# Fitting a nanobody to YchJ from Nitrosophilus labii

This site on the UPF0225 protein YchJ posed a problem of mixed chemistry. Aromatic and aliphatic side chains from its helices and strands lay beside acidic and basic ones, so a binder had to cover nonpolar surface without stranding charges away from water.

Target sequence: MAPDALTLMKSRYCAYATGKVHYIIKTTHPDNSDYTEDTKRWKEDIALFCKNTDFLKLTVLQFIDGKEEAYVTFSAILSSGELKEKSRFLKKDGKWLYVDGEFN

Starting nanobody: QVQLVESGGGLVQAGGSLRLSCAASGYTSSIRDMGWFRQAPGKEREGVAAMSLKTGRTLYADSVKGRFTISRDKGKNTVYLQMDSLKPEDTATYYCAARTLASFGRAFGQWGQGTQVTVSS

The two are predicted to dock like this:
């Protein structure tokens, strides 16, 4: 259980880099637009993404902490190119979960 | 797996127009966003335009706002980039990209082969 949204974001980055599919689903907020109760298909899609993507570098640019809502801005160098995102996190039942990224 | 194929590139005079197309095939039900990126020789790849297929929201690089328009065919997984008032600085290889379900963040993880756009003065 991550103590804050920054720790959660870093743990999800590592989970993608190492193919920890269950952890990725477990840490996704129900308000995420990709959220689905079809867990089998979701697991397969995550596994395929992890297989096809190398995770090369992560740089945290900003962390805006909060009691129930937080934001992390980062730059990730992937085999597909650079991703720069401001990610939104919400607390649900005492646990930080990833909601979505701002369209940059 | 998703496959992306670009078309519509070519040579055009400054001030002219081109329309790029990107056709998606394969596991297209997984696609959530589609976008256009470009790369000129000796430069880094940069985002040009993107669209959420769920909401229809669009995003443009400042350098192309008001000149380029991303759009899609209703009921198809084809997106277009209408490029108007073209400048020599728009010369680049243009790539179609897709963000699929379960991508890390909003990462574009699927890429086309690219189509060349050359704008002559």
């Amino acid at each position: 259980m991550a103590p804050d949204a920054l720790t959660l974001m870093k743990s999800r980055y590592c989970a993608y880099a190492t193919g920890k599919v269950h952890y990725i689903i477990k840490t996704t907020h129900p308000d995420n637009s990709d959220y689905t109760e079809d867990t089998k298909r979701w697991k397969e899609d995550i596994a395929l993404f992890c297989k096809n993507t190398d995770f090369l570098k992560l740089t945290v640019l900003q962390f805006i902490d909060g009691k129930e809502e937080a934001y992390v801005t980062f730059s990730a160098i992937l085999s597909s190119g650079e991703l720069k995102e401001k990610s939104r996190f919400l607390k649900k039942d005492g646990k930080w979960l990833y909601v979505d990224g701002e369209f940059n | 797996q998703v496959q992306l194929v670009e078309s519509g590139g070519g040579l055009v005079q400054a001030g002219g127009s081109l329309r790029l197309s990107c056709a998606a095939s394969g596991y297209t039900s997984s696609i959530r966003d589609m976008g256009w990126f470009r790369q000129a020789p000796g430069k880094e790849r940069e985002g040009v335009a993107a669209m959420s297929l769920k909401t229809g929201r669009t995003l443009y690089a400042d350098s192309v706002k008001g000149r380029f328009t991303i759009s899609r065919d209703k009921g198809k997984n084809t997106v277009y980039l209408q490029m108007d008032s073209l400048k020599p600085e728009d010369t680049a290889t243009y790539y179609c990209a897709a963000r699929t379900l379960a991508s890390f963040g909003r990462a574009f993880g699927q890429w086309g082969q690219g189509t060349q756009v050359t704008v002559s003065s």

Residues are numbered sequentially along each chain, without an antibody numbering scheme. All structures and outcomes here came from computation, and none from an assay.

At the start, the binder's CDR3 made most of the contacts. Its F104 sat among target Y13, Y16, F49, F55, F74 and L83, while binder R32 and R99 paired with target D34.

## L101P

L101P in CDR3 ranked higher than the starting design and was carried forward. Leucine and proline both lay against target D34, so the contacts did not explain the gain. Proline restricts the backbone and may have steadied the loop.

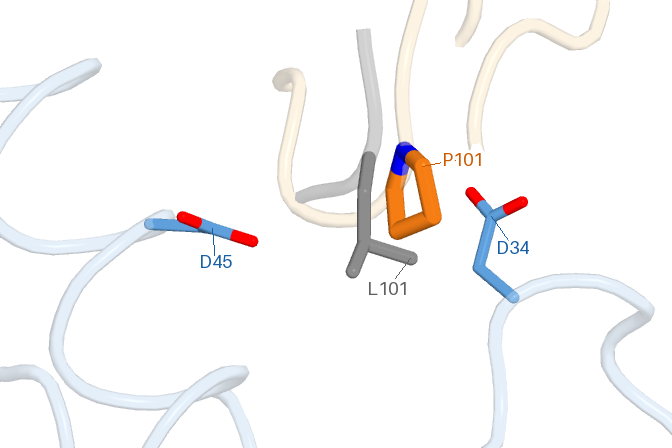
L101P beside target D34 and D45, with the old side chain gray, the new one orange and target residues blue. The close-ups each come from a single predicted structure, whose polar contacts are dashed; a bond that most other predictions lack is treated as absent in the text.

## G105D

G105D in CDR3 made predicted binding much weaker and was dropped. Glycine had only grazed target E85 and Y98, and with aspartate the complex could not be placed reliably. A short acid near target E85 may have been repelled, though this remained conjecture.

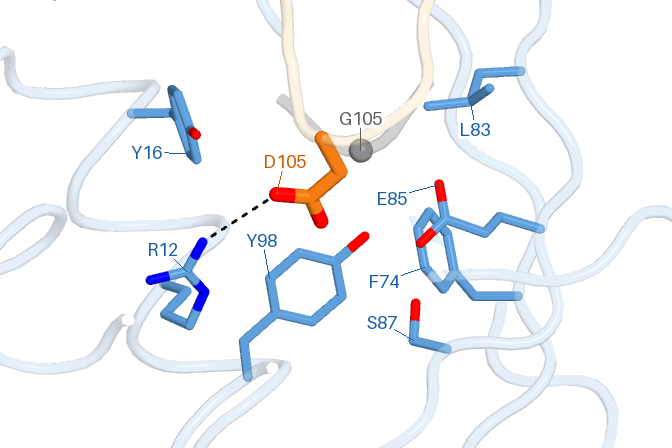
G105D with target R12, E85 and Y98.

## R106V

R106V in CDR3 ranked lower, so arginine stayed. Valine kept the backbone hydrogen bond to target E85 and contact with target G101 and F103, but lost arginine's hydrogen bond to the G101 backbone. Its short, branched side chain perhaps offered too little in exchange.

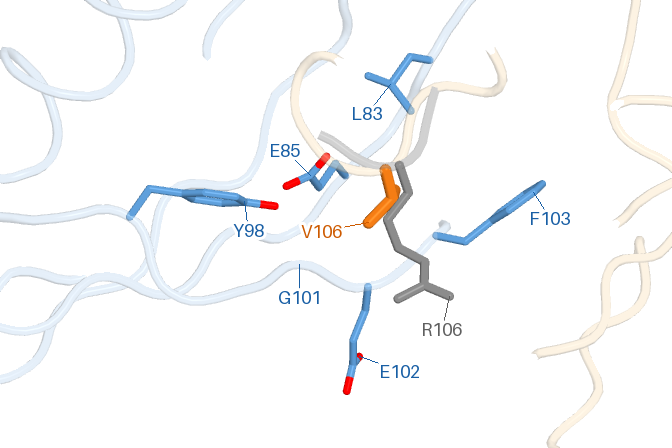
R106V with target E85, G101 and F103.

## G105E/A107Y

The calculation favored G105E/A107Y, which became the best design so far. Glutamate, longer than aspartate, formed a salt bridge with target R12 and rested against Y98. Alanine had scarcely reached target F49, L78 and L83, whereas tyrosine covered them and hydrogen-bonded to target S80 and the G81 backbone.

The pose also shifted, bringing binder F37 onto target F103 and letting binder R32 hydrogen-bond to the backbone of target S33. Neither substitution could take sole credit.

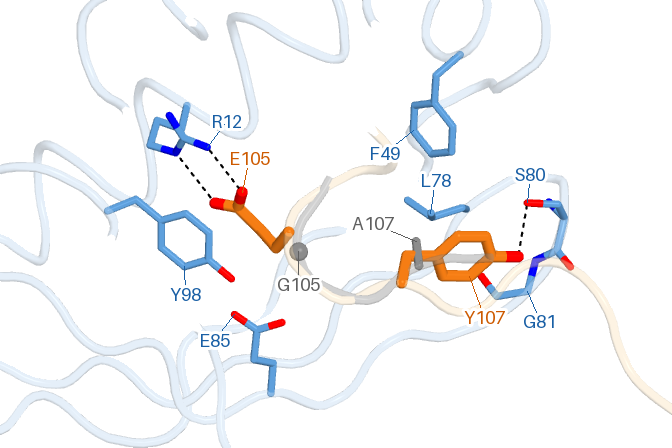
G105E/A107Y with target R12, F49, L78, S80, G81 and Y98.

## S103N/E105F

S103N/E105F was disfavored by the calculation and set aside. In CDR3, asparagine largely gave up serine's contact with target F49. Phenylalanine touched target M9, R12, F74 and Y98 but could not form the salt bridge. Either loss might have been responsible.

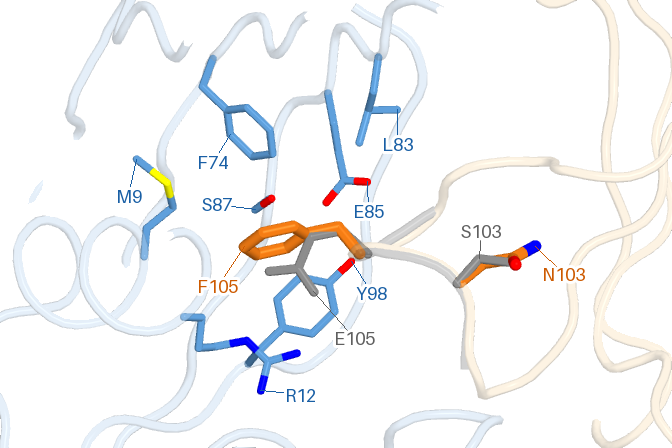
S103N/E105F with target M9, R12, F74 and Y98.

## E105K

E105K ranked far below the best design so far, and glutamate was retained. No dependable model of the complex emerged. The charge reversal probably turned attraction to target R12 into repulsion.

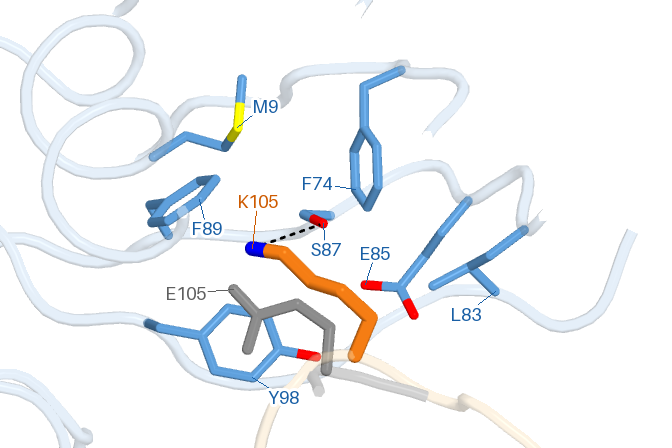
E105K with target F74, E85 and Y98.

## F104W

Predicted binding was weaker with F104W, which was discarded. Tryptophan kept phenylalanine's neighbors and also reached target R12 and L78. The pocket presumably suited the smaller ring: touching more residues need not mean fitting better.

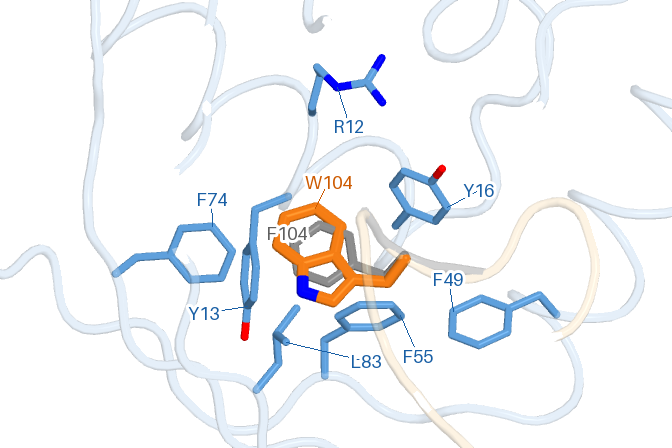
F104W among target Y13, Y16, F49, F55, F74 and L83.

## E105L/Y107H

E105L/Y107H was predicted to be very damaging and went no further. Leucine exchanged the salt bridge to target R12 for contact with F74, L83 and E85. Histidine merely brushed target L83, forfeiting tyrosine's packing and hydrogen bonds. Binder R32 also lost its salt bridge to target D34, so the cost could not be apportioned.

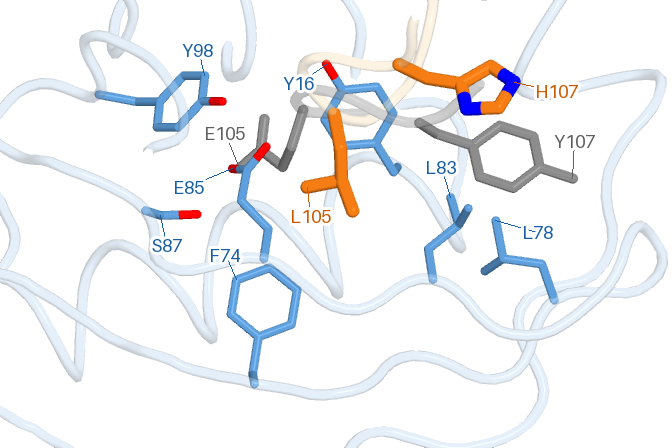
E105L/Y107H with target F74, L78, L83 and E85.

## E105W

E105W ranked far lower and was rejected. The indole spread across target M9, F74, L83, E85, S87 and Y98, but the salt bridge to R12 disappeared, and binder Y107 left target F49. Bulk apparently could not replace a well-placed charge, and may have displaced neighboring residues.

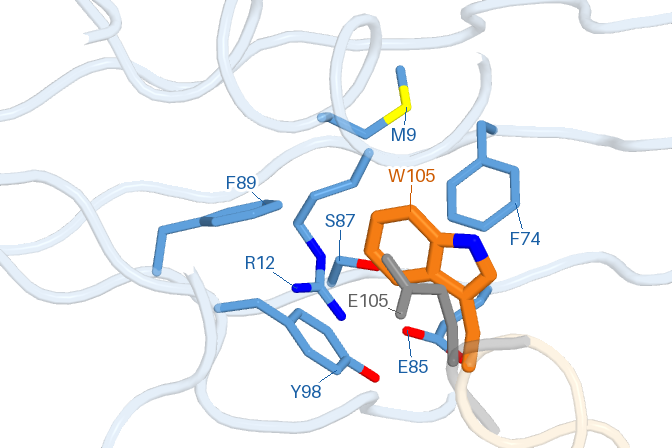
E105W with target M9, R12, F74, E85 and Y98.

## A50V/F104W

The calculation strongly disfavored A50V/F104W, and neither substitution was kept. Valine in CDR2 touched target F103 as alanine had, while tryptophan extended to target R12, A76 and L78. Binder R32 lost its bonds to target S33 and D34. The drop exceeded that of F104W alone, suggesting that valine added strain.

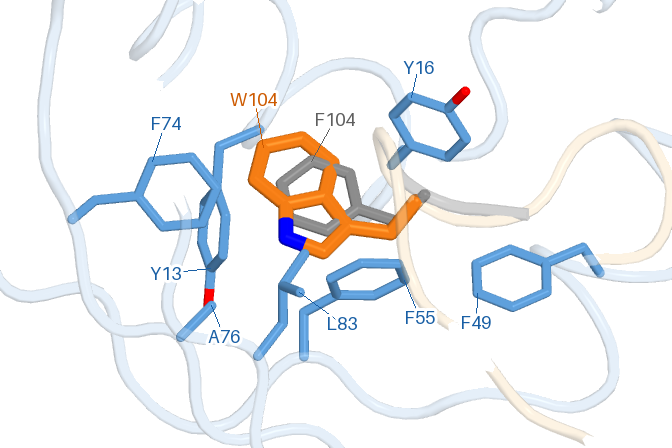
The F104W substitution with target Y13, Y16, F49, F74 and A76.

## R106L

R106L gave stronger predicted binding and became the best design so far. In the shifted pose, arginine's side chain had touched target G101 without its earlier hydrogen bond. Leucine preserved the backbone bond to target E85 and lay across E85, G101, E102 and F103.

Leucine reaches farther than valine, which may explain their opposite outcomes, although they were tried in different backgrounds.

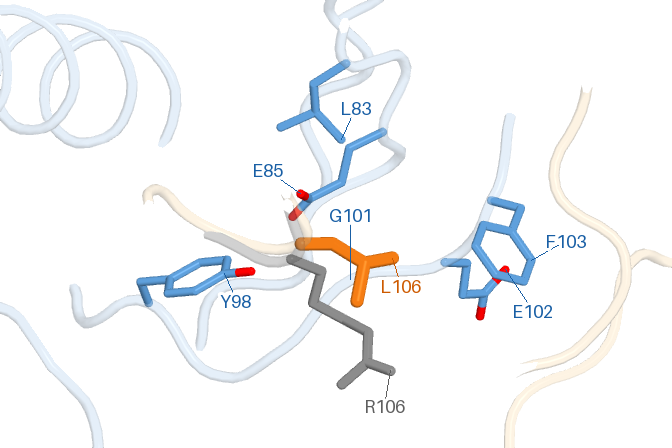
R106L with target E85, G101, E102 and F103.

## G109D

G109D in CDR3 ranked lower, so glycine remained. Neither residue made lasting contact with the target. Elsewhere, binder R32 lost its bonds to target S33 and D34, and binder E44 approached the like-charged target E82. The effect was probably indirect, perhaps through loop shape.

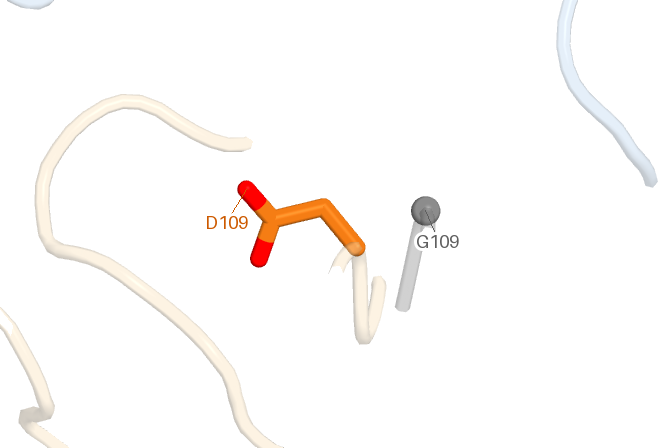
G109D, with no target residue close enough to be drawn.

## P101Q

P101Q was predicted to be tolerated, with no clear gain, and proline stayed. Proline had by then settled against target D45, while glutamine touched L48 instead. Binder R32 gained a salt bridge to target D45, but binder A102 lost its backbone hydrogen bond to target D34. These changes may have offset each other.

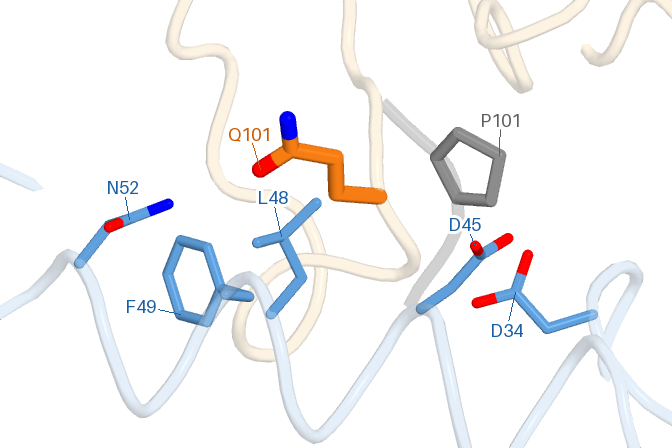
P101Q with target D34, D45 and L48.

## L59R

L59R in CDR2 weakened predicted binding and was not adopted. Leucine had covered target E102 and F103. Arginine kept only F103 and formed no salt bridge with the nearby acids, while binder L106 also lost target E102. A compact nonpolar side chain seemed better suited to this patch.

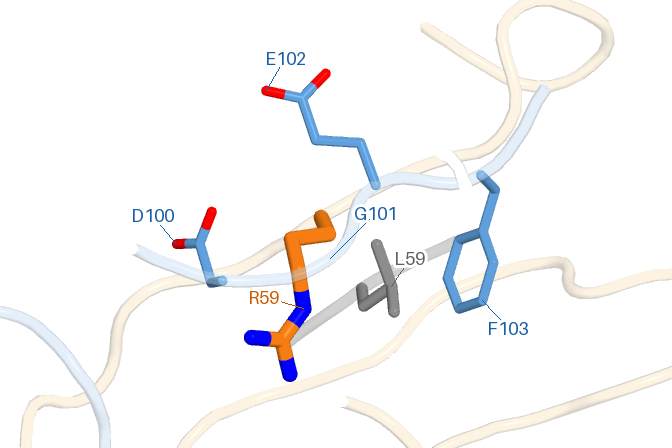
L59R with target D100, E102 and F103.

## K54R/T100L

K54R/T100L ranked about level with the best design so far and was not carried forward. In CDR2, lysine had skimmed target S33 and Y35, whereas arginine hydrogen-bonded to the backbone of N32, S33 and Y35. Binder position 100 in CDR3 made no steady contact with either side chain. Loss of the salt bridge between binder E44 and target K84 may have cancelled any benefit.

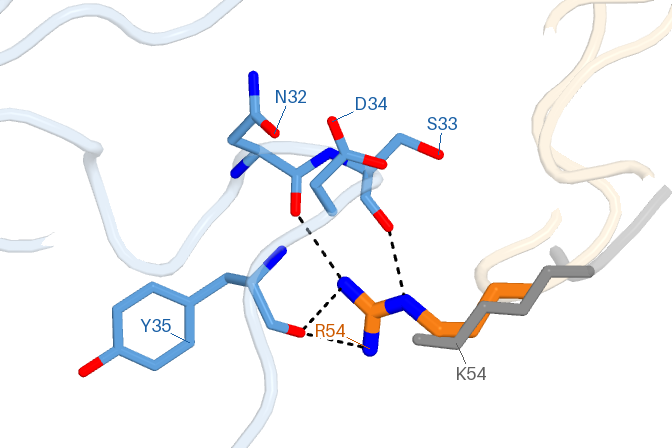
The K54R substitution with target N32, S33 and Y35.

## K54R/G109D

K54R/G109D was disfavored by the calculation and dropped. Arginine bonded to the backbone of target P30, N32 and S33, while aspartate again found no partner. Binder R32 lost its hold on target S33 and D34, as with G109D alone, making aspartate the likelier cause.

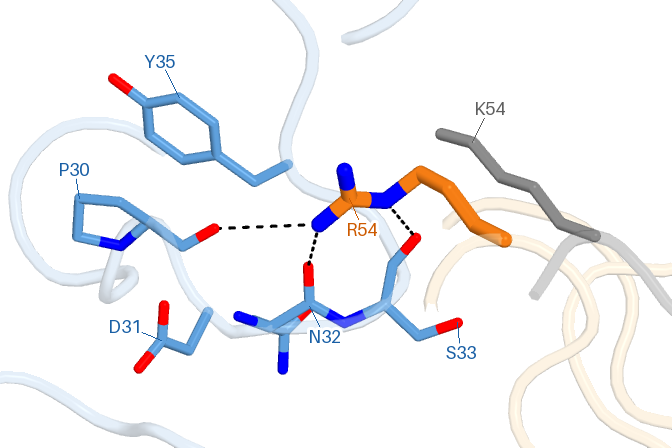
The K54R substitution with target P30, N32 and S33.

## L59R/Y107G

Predicted binding was much weaker with L59R/Y107G, which was discarded. Arginine gained a hydrogen bond to the backbone of target G101 but left E102. Glycine abandoned tyrosine's contacts with target F49, L78, S80 and G81. The fall was steeper than for L59R alone, supporting a substantial role for the tyrosine.

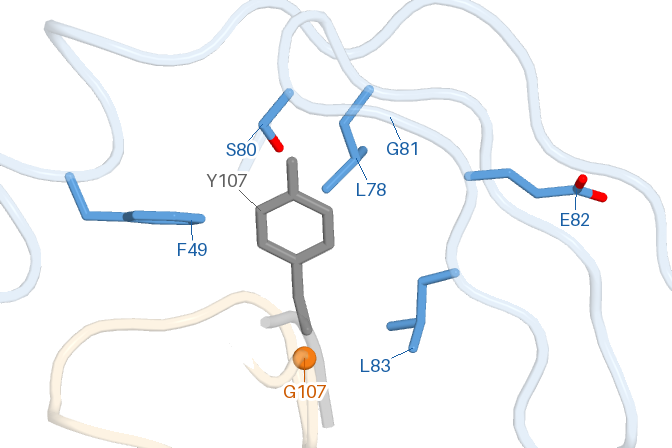
The Y107G substitution with target F49, L78, S80, G81 and L83.

## R57N

R57N in CDR2 left predicted binding essentially unchanged, and arginine was retained. Arginine had paired with target D100 while lying close to the like-charged R88, and asparagine engaged neither. Removing an attraction together with a repulsion plausibly balanced out.

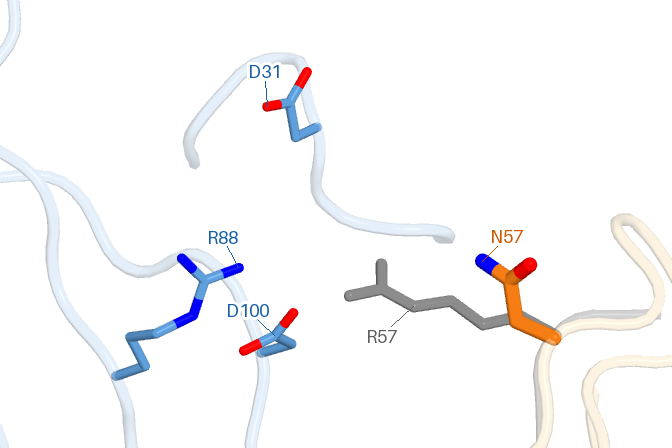
R57N with target R88 and D100.

## The resulting design

The best design overall carried L101P/G105E/R106L/A107Y, all in CDR3. It ranked far above the start, and its interface was predicted with confidence.

Final nanobody: QVQLVESGGGLVQAGGSLRLSCAASGYTSSIRDMGWFRQAPGKEREGVAAMSLKTGRTLYADSVKGRFTISRDKGKNTVYLQMDSLKPEDTATYYCAARTPASFELYFGQWGQGTQVTVSS

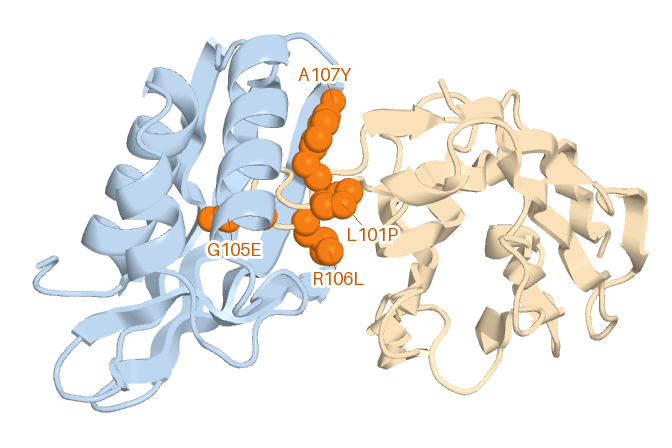
The final complex, with the target pale blue, the binder pale orange and side chains that differ from the start as orange spheres.

## What this target wants from a binder

The predictions favored an interface carried by binder positions 104 to 107. Phenylalanine at 104 suited the pocket of target Y13, Y16, F49, F55, F74 and L83. Glutamate at 105 reached target R12, and leucine at 106 covered target G101 to F103 while its backbone bonded to E85. Tyrosine at 107 combined nonpolar contact around target F49 and L78 with hydrogen bonds at S80 and G81.

Around this core, the calculation preferred leucine to arginine at binder 59 and accepted proline or glutamine at 101. Several lower-ranking variants lost the salt bridge from binder R32 to target D34, suggesting that it was worth preserving. Substitutions at binder 54, 57 and 100 brought no predicted gain.

The predictions argued against tryptophan at binder 104, a short acid, a base or a large nonpolar residue at 105, valine at 106, smaller residues at 107 and aspartate at 109. They favored matching each side chain's length and charge to its surroundings over simply adding contacts.